User: A loop tyrosine stands out in the binding site on bacterial [ribosomal protein bS18]-alanine N-acetyltransferase. How does this 83-residue minibinder meet it?

Target: MLIKPLTLSDIPALLAIETVANRYPWTDGVFKSCFGSQYFNFGLFDDDQLLGFYFGQFIAIESQLFNICVSAKVQGKGLGGKLLAHFITQSEQRNAAEAWLEVRASNQSAIHLYQKHGFIEAGCRPNYYSSATGKEDAIMMCLPLSFTN

Starting binder: SEELLREFRRAFLRRVAEVLEENRDWIAEYEPTITITYEDGDIKGKLFLTAKDPGKADYTYLLIGVVDEQGEFRYRFAQIPRR

The two are predicted to dock like this:
Amino acid sequence: MLIKPLTLSDIPALLAIETVANRYPWTDGVFKSCFGSQYFNFGLFDDDQLLGFYFGQFIAIESQLFNICVSAKVQGKGLGGKLLAHFITQSEQRNAAEAWLEVRASNQSAIHLYQKHGFIEAGCRPNYYSSATGKEDAIMMCLPLSFTN
Amino acid sequence: SEELLREFRRAFLRRVAEVLEENRDWIAEYEPTITITYEDGDIKGKLFLTAKDPGKADYTYLLIGVVDEQGEFRYRFAQIPRR
């Protein structure tokens, strides 16, 4: 298995994974909007088969993890942790002072994964997400990173 | 320094006002939240623009202001796709 950069041609495979794995998936338009010089987007591939991915962006002195997803067919095998570790390494290589993400308050498995990698809860955005009952809070999490040296 | 923080706060709020005016065609659908922090000598300003109706928006918007190593104020405006 190899982690390598995503391109626009990967979007059909990204959508296939996203729509099965997430109740509230990104659209084609959202995926397309996340390609540019400040983005760092990577996929985990087994040969030519995409198994998981993340989308990140470097903004000023921070990195942001916008999306991380593993194919439903291979969940529970630590692949989310591999992708998250890769995002952290990429953030460190860009000299980010800290990494940020936002996660649904109900997504306890994702929160536990982030906590295992050192993310801490740093805030809350009330009613940030749509949900079956109307709205749901986002938990903002932060991982402080060292500068070079 | 306290003087640099005051200068940054004034400049950042001016930049916020500019961003809100430049985007007045759609900004009424968003709720602004402003934070300015000073930790360990680092000054940072953030403007979040969060949709008032989250079911109708794919993005939050973020303006970040920082003071760089040369003491210059730097600003970045970015869209944050909502997960």
């Amino acid at each position: 298995m190899l982690i390598k950069p995503l391109t626009l041609s990967d979007i059909p495979a990204l959508l296939a994974i996203e729509t099965v794995a997430n109740r509230y998936p990104w659209t084609d338009g959202v995926f397309k909007s996340c390609f540019g010089s400040q983005y760092f987007n990577f996929g985990l591939f087994d040969d030519d088969q995409l198994l998981g991915f993340y989308f990140g962006q470097f903004i000023a002195i921070e990195s942001q993890l916008f999306n991380i997803c593993v194919s439903a067919k291979v969940q529970g095998k630590g692949l989310g942790g591999k992708l998250l570790a890769h995002f952290i390494t990429q953030s460190e290589q860009r000299n980010a002072a800290e990494a940020w993400l936002e996660v649904r308050a109900s997504n306890q498995s994702a929160i536990h994964l982030y906590q295992k990698h050192g993310f801490i809860e740093a805030g809350c955005r009330p009613n940030y997400y749509s949900s079956a009952t109307g709205k749901e809070d986002a938990i903002m999490m932060c991982l402080p990173l060292s500068f070079t040296n | 320094s306290e003087e640099l923080l005051r200068e940054f706060r004034r400049a950042f709020l001016r930049r916020v006002a500019e961003v809100l005016e430049e985007n007045r065609d759609w900004i009424a659908e968003y709720e602004p939240t402003i934070t300015i922090t000073y930790e360990d000598g680092d000054i940072k300003g953030k403007l979040f623009l969060t949709a008032k109706d989250p079911g109708k928006a794919d993005y939050t918007y973020l303006l970040i202001g920082v003071v760089d190593e040369q003491g210059e104020f730097r600003y970045r405006f970015a869209q944050i796709p909502r997960r």

Model: That tyrosine, target Y128, touches binder T50, T60 and R82. Elsewhere, binder K44 and K46 pair with target glutamates, while the third and fourth strands cover nonpolar side chains. All structures and outcomes here are computed, with no measured affinities behind them.

User: What does P81F/R83Y do as a first step?

Model: It is predicted to bind far more weakly than the start. P81, on strand 4, nestles against target W26, C34 and F66, and terminal R83 hydrogen-bonds to target N67, Y114 and the I68 backbone. The aromatic rings may crowd this region, but no reliable pose emerges.

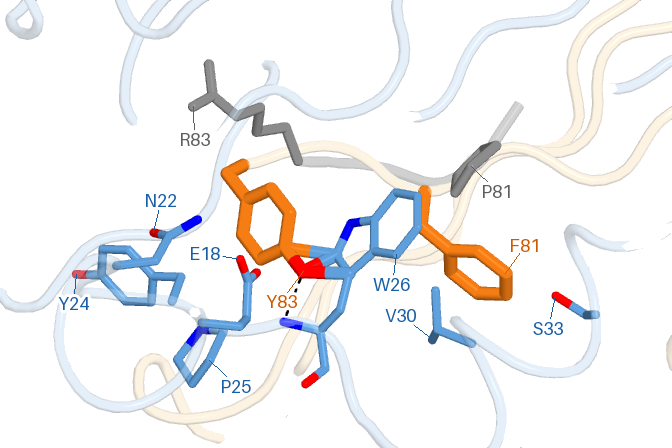
P81F/R83Y near target Y24, W26 and V30, with old side chains gray, new ones orange and target residues blue. The close-ups each come from a single predicted structure, whose polar contacts are dashed; the text goes by what most predictions agree on, which may be fewer bonds.

User: And I80H/R83E?

Model: It underperforms badly in silico and cannot be placed with confidence. Histidine puts a more polar group where I80 meets target F66, and glutamate reverses the last side chain's charge. Either could be responsible.

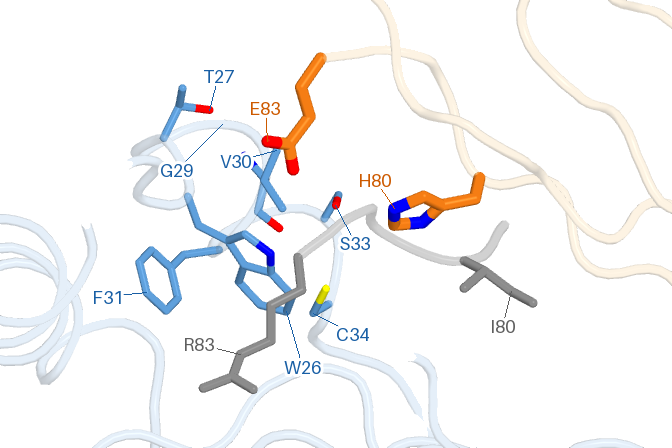
I80H/R83E overlaid on the earlier pose, near target W26, V30 and C34.

User: What about V66K alone?

Model: Predicted binding is much weaker. V66, on strand 3, rests against target I61. The variant's placement is uncertain, but a charged side chain probably suits that hydrophobic neighbor poorly.

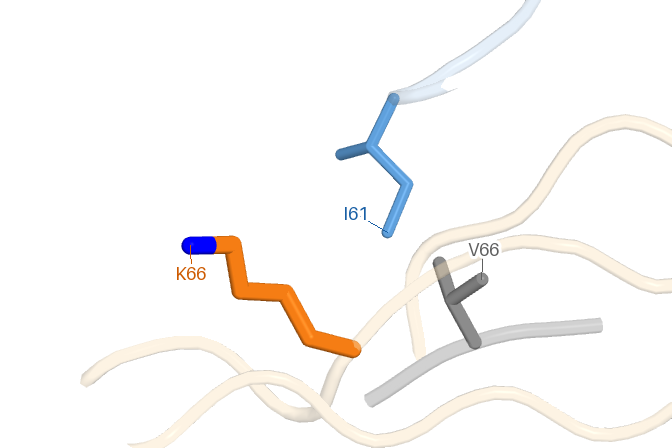
V66K beside target I61.

User: How does P81V fare?

Model: It underperforms the start in silico, with no dependable pose. Valine is also nonpolar, so proline's ring shape or backbone restraint may matter against target W26, C34 and F66.

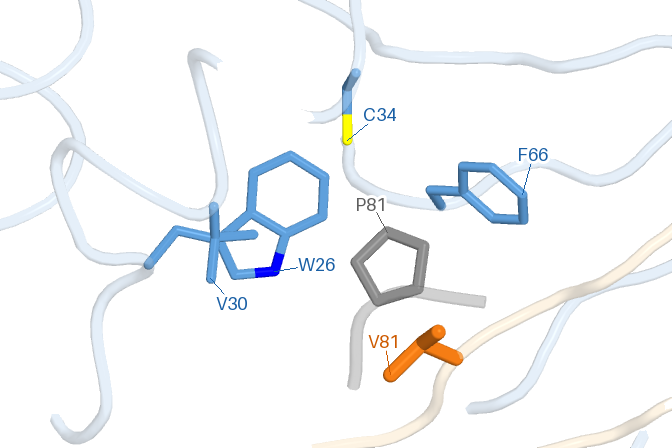
P81V overlaid on the earlier pose, among target W26, C34 and F66.

User: What happens with L62A/R83K?

Model: The pair is predicted to bind far more weakly, and its contacts are unresolved. L62, on strand 3, only grazes target I59 and Q64 but might support the binder's fold, while lysine offers less hydrogen bonding than R83. This step cannot separate those effects.

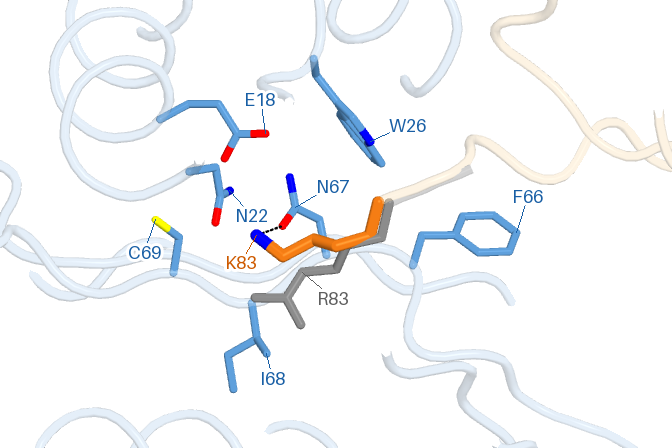
R83K near target E18, N67 and I68.

User: And F48W/V66I?

Model: It ties in silico, so the start remains the incumbent. Tryptophan on strand 2 lies against target R125 as phenylalanine does, and isoleucine keeps valine's contact with target I61. Both places seem to tolerate a larger residue of similar chemistry.

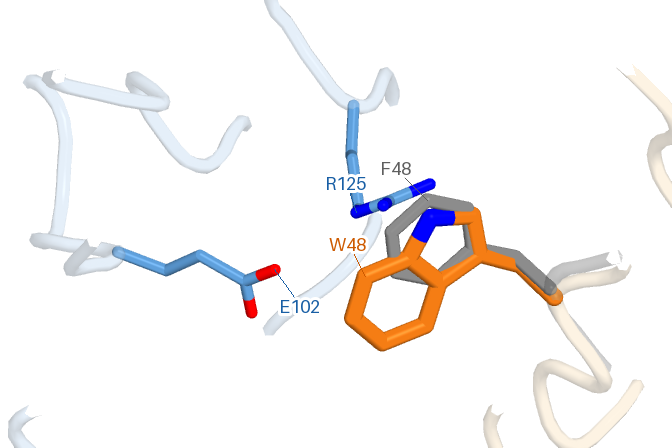
F48W beside target E102 and R125.

User: What comes of T60D/I80R?

Model: It outperforms the start by a wide margin in silico and becomes the incumbent. D60, on strand 3, preserves threonine's hydrogen bond and packing with target Y128. R80 still leans on target F66, adding a hydrogen bond to target Q64 and a salt bridge to E102, despite the target's positive R125 nearby. Binder R82 trades contact with target Y129 for a bond to the Y128 backbone, and binder A78 eases off target I59. Arginine's greasy stem and charged tip plausibly suit this mixed surface, though neither mutation is tested alone.

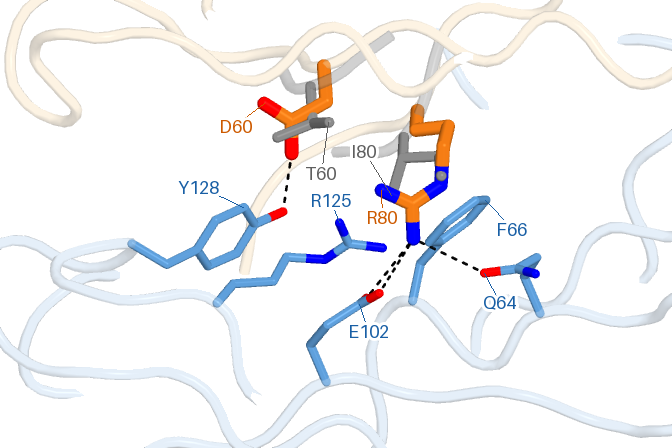
T60D/I80R with target Q64, F66, E102, R125 and Y128.

User: How does K46Y compare with that incumbent?

Model: It is predicted to bind more weakly. On strand 2, tyrosine touches and hydrogen-bonds to target E62 but gives up lysine's salt bridge. Charge pairing appears to be worth more, even though binder R82 and R83 gain contacts.

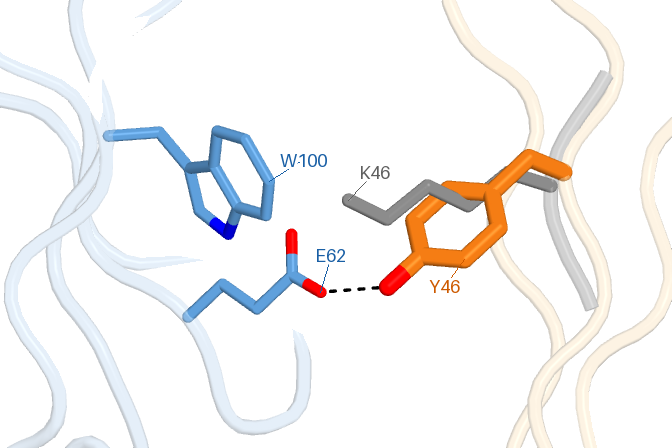
K46Y beside target E62 and W100.

User: What about K44R/P81R?

Model: This step underperforms heavily in silico, yielding no trustworthy arrangement. K44, on strand 2, touches target I61 and pairs with E62 and E98. Arginine conserves that charge, whereas at 81 it brings charge into a nonpolar patch, making P81R the likelier culprit.

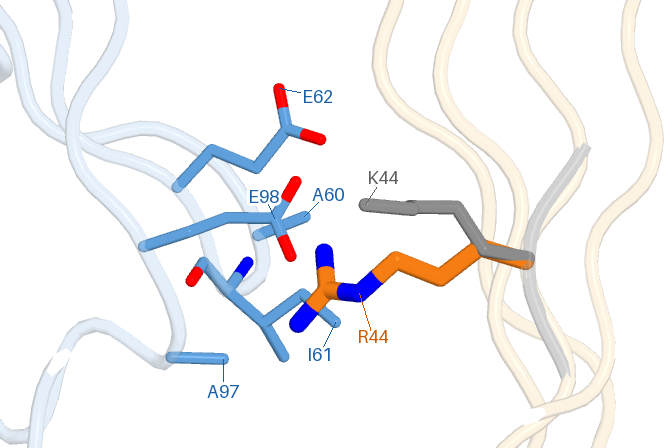
K44R overlaid on the earlier pose, near target I61, E62 and E98.

User: And K46W/Y59L?

Model: Much weaker binding is predicted, without a settled pose. Tryptophan cannot form K46's salt bridge to target E62, and leucine lacks the hydroxyl of strand 3's Y59, which hydrogen-bonds to target S33. Both losses may contribute.

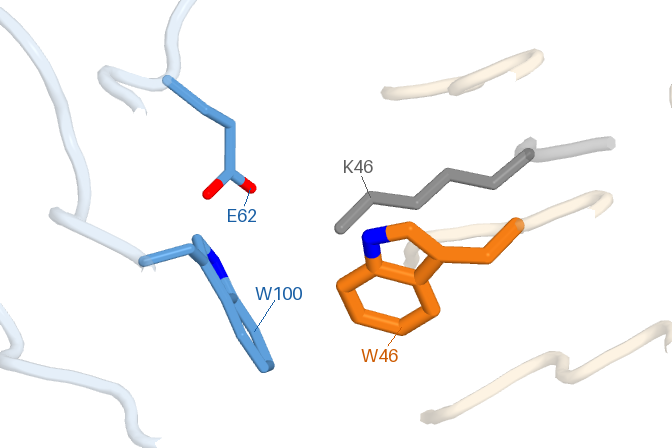
K46W beside target E62 and W100.

User: What does D42G/R83K do?

Model: Predicted binding is about unchanged, and the incumbent stays. Position 42, on strand 2, makes no lasting contact either way. R83 here bonds to the backbones of target F66 and E102; lysine keeps the E102 bond and shifts its packing from F66 to Y129. That tolerance casts suspicion on L62A in the earlier pair, although the background differs.

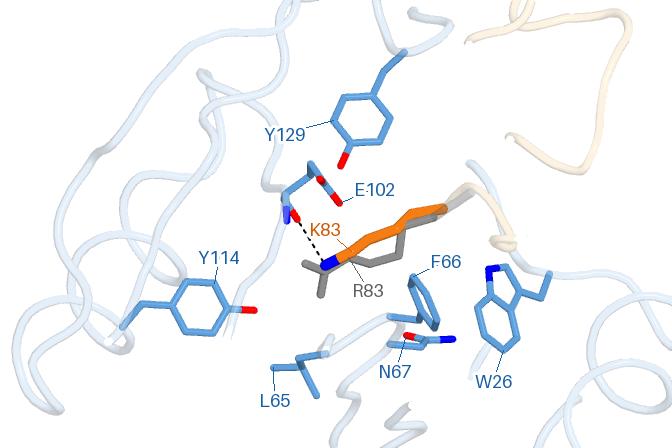
R83K among target F66, E102 and Y129.

User: How about D60K/A78G?

Model: It falls far below the incumbent in silico, and its docking is unclear. Lysine reverses the charge of a hydrogen-bond partner of target Y128. A78 only brushes target Q57 and I59, but glycine could loosen strand 4.

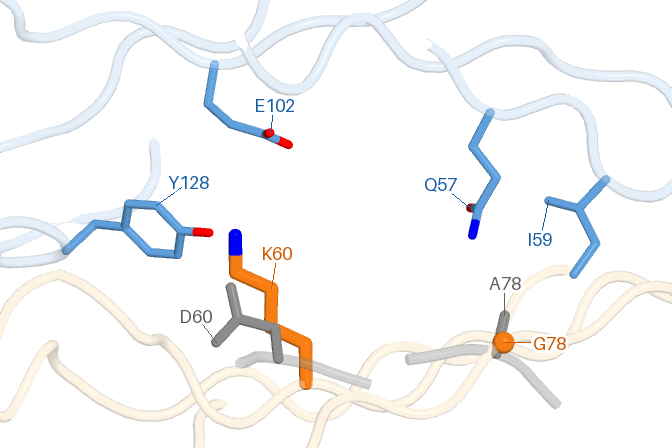
D60K/A78G overlaid on the earlier pose, near target Q57, I59 and Y128.

User: And G41D/R80K?

Model: The variant is predicted to bind more weakly. K80 retains target F66 and the E102 salt bridge but loses the Q64 hydrogen bond. Binder D60 and P81 also lose packing with target Y128 and C34, respectively. Arginine's branched tip may therefore matter, though G41D, in a loop without stable target contact, could act indirectly.

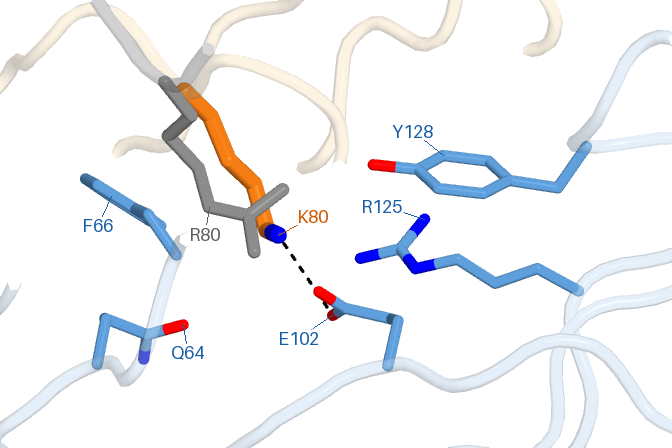
R80K with target Q64, F66 and E102.

User: What follows from D42R/R76Y?

Model: It outperforms the incumbent in silico, and both mutations carry forward. On strand 4, Y76 covers target I59 and A60, where arginine reaches only I59. Position 42 now skims target I61, A97 and F147. Binder R83 regains bonds to target N67 and I68, while binder V66 leaves target I61. Broader nonpolar coverage may help, but neither mutation is isolated.

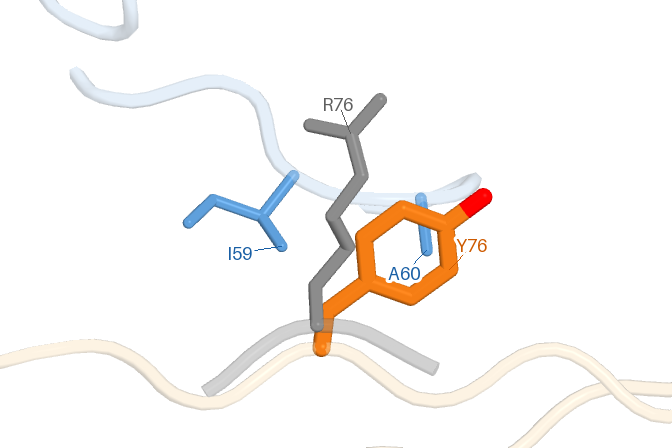
R76Y beside target I59 and A60.

User: And I64F?

Model: Tighter binding is predicted, making this the incumbent. Isoleucine on strand 3 touches just target A60 at this stage, while phenylalanine spans I59, A60 and E62, apparently filling the space better. Binder K44 and V66 also settle against target I61 and A60, respectively, and the backbone of binder K52 bonds to target K135.

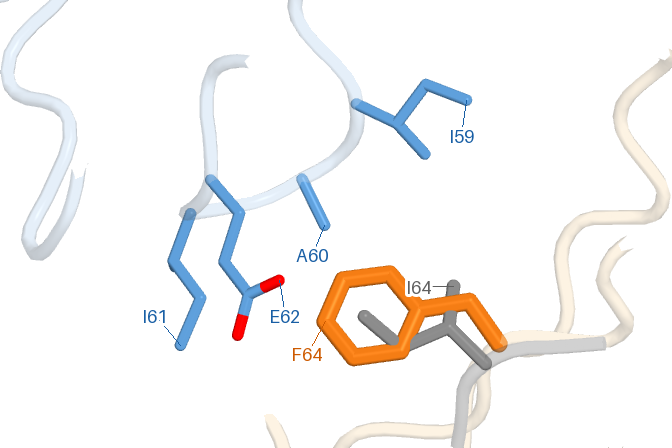
I64F against target I59, A60, I61 and E62.

User: What does R82K change?

Model: It comes out level in silico and is not kept. This tail residue retains its backbone-mediated bonds with target W26 and Y128 and its packing on Y128, so either long, positive side chain seems adequate.

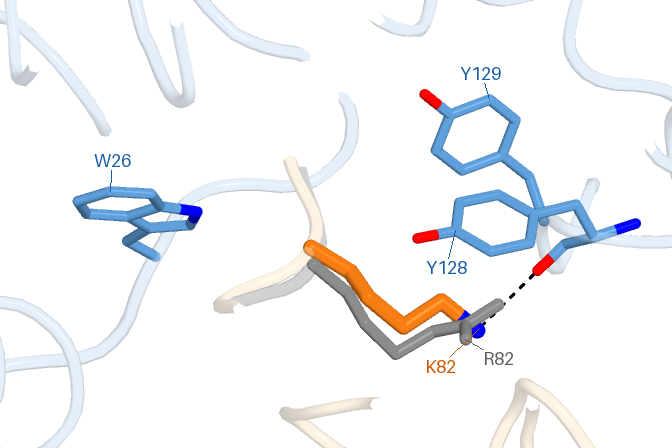
R82K near target W26, Y128 and Y129.

User: How does K44R/F48S fare?

Model: It underperforms sharply in silico. R44 keeps lysine's contacts with target I61, E62 and E98, but S48 hardly reaches target R125, and binder R80 loses its salt bridge to target E102. Removing the ring that lies against R125 is the likelier cause, though K44R is not cleared.

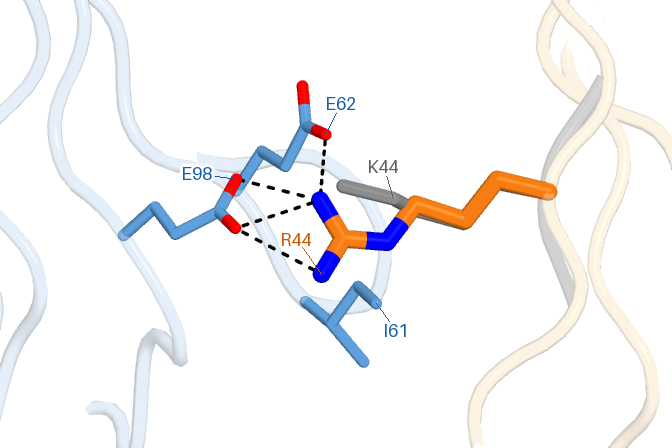
K44R beside target I61, E62 and E98.

User: And R80G/R82E?

Model: It is predicted to bind far more weakly, with no credible pose. Glycine removes the side chain engaging target Q64, F66 and E102, and glutamate reverses the charge beside target Y128. Their separate effects are unknown.

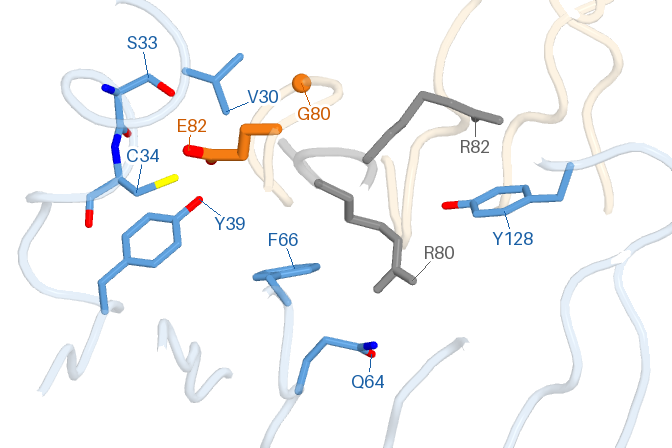
R80G/R82E overlaid on the earlier pose, near target Q64, F66 and Y128.

User: Which design ranks highest overall?

Model: The one carrying D42R/T60D/I64F/R76Y/I80R, which has a confidently modelled interface and is predicted to bind far more tightly than the start.

Its sequence: SEELLREFRRAFLRRVAEVLEENRDWIAEYEPTITITYEDGRIKGKLFLTAKDPGKADYDYLLFGVVDEQGEFRYYFAQRPRR

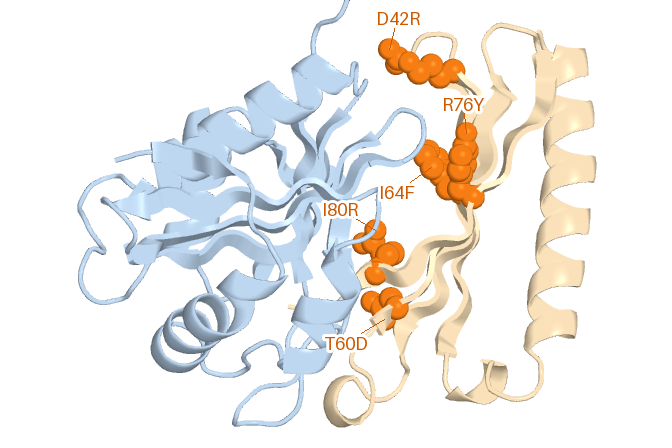
The final complex, with the target pale blue, the binder pale orange and side chains that differ from the start as orange spheres.

User: What does this target want from a binder?

Model: The predictions favor arginine at binder position 80, reaching across target F66 to Q64 and E102, together with a small hydrogen-bonding residue such as aspartate at 60 for target Y128. They favor aromatic rings at 64 and 76 over target I59 and A60, another at 48 against target R125, and proline at 81 against target W26, C34 and F66. Lysines at 44 and 46 complement the acidic patch of target E62 and E98, while binder positions 82 and 83 appear to accept arginine or lysine.

They disfavor lysine at binder position 66, replacing P81 and trading K46's charge for a ring. With less certainty, because the mutations come in pairs, they also argue against shrinking binder F48 or L62, glycine in strand 4, positive charge at 60 and acidic residues in the tail.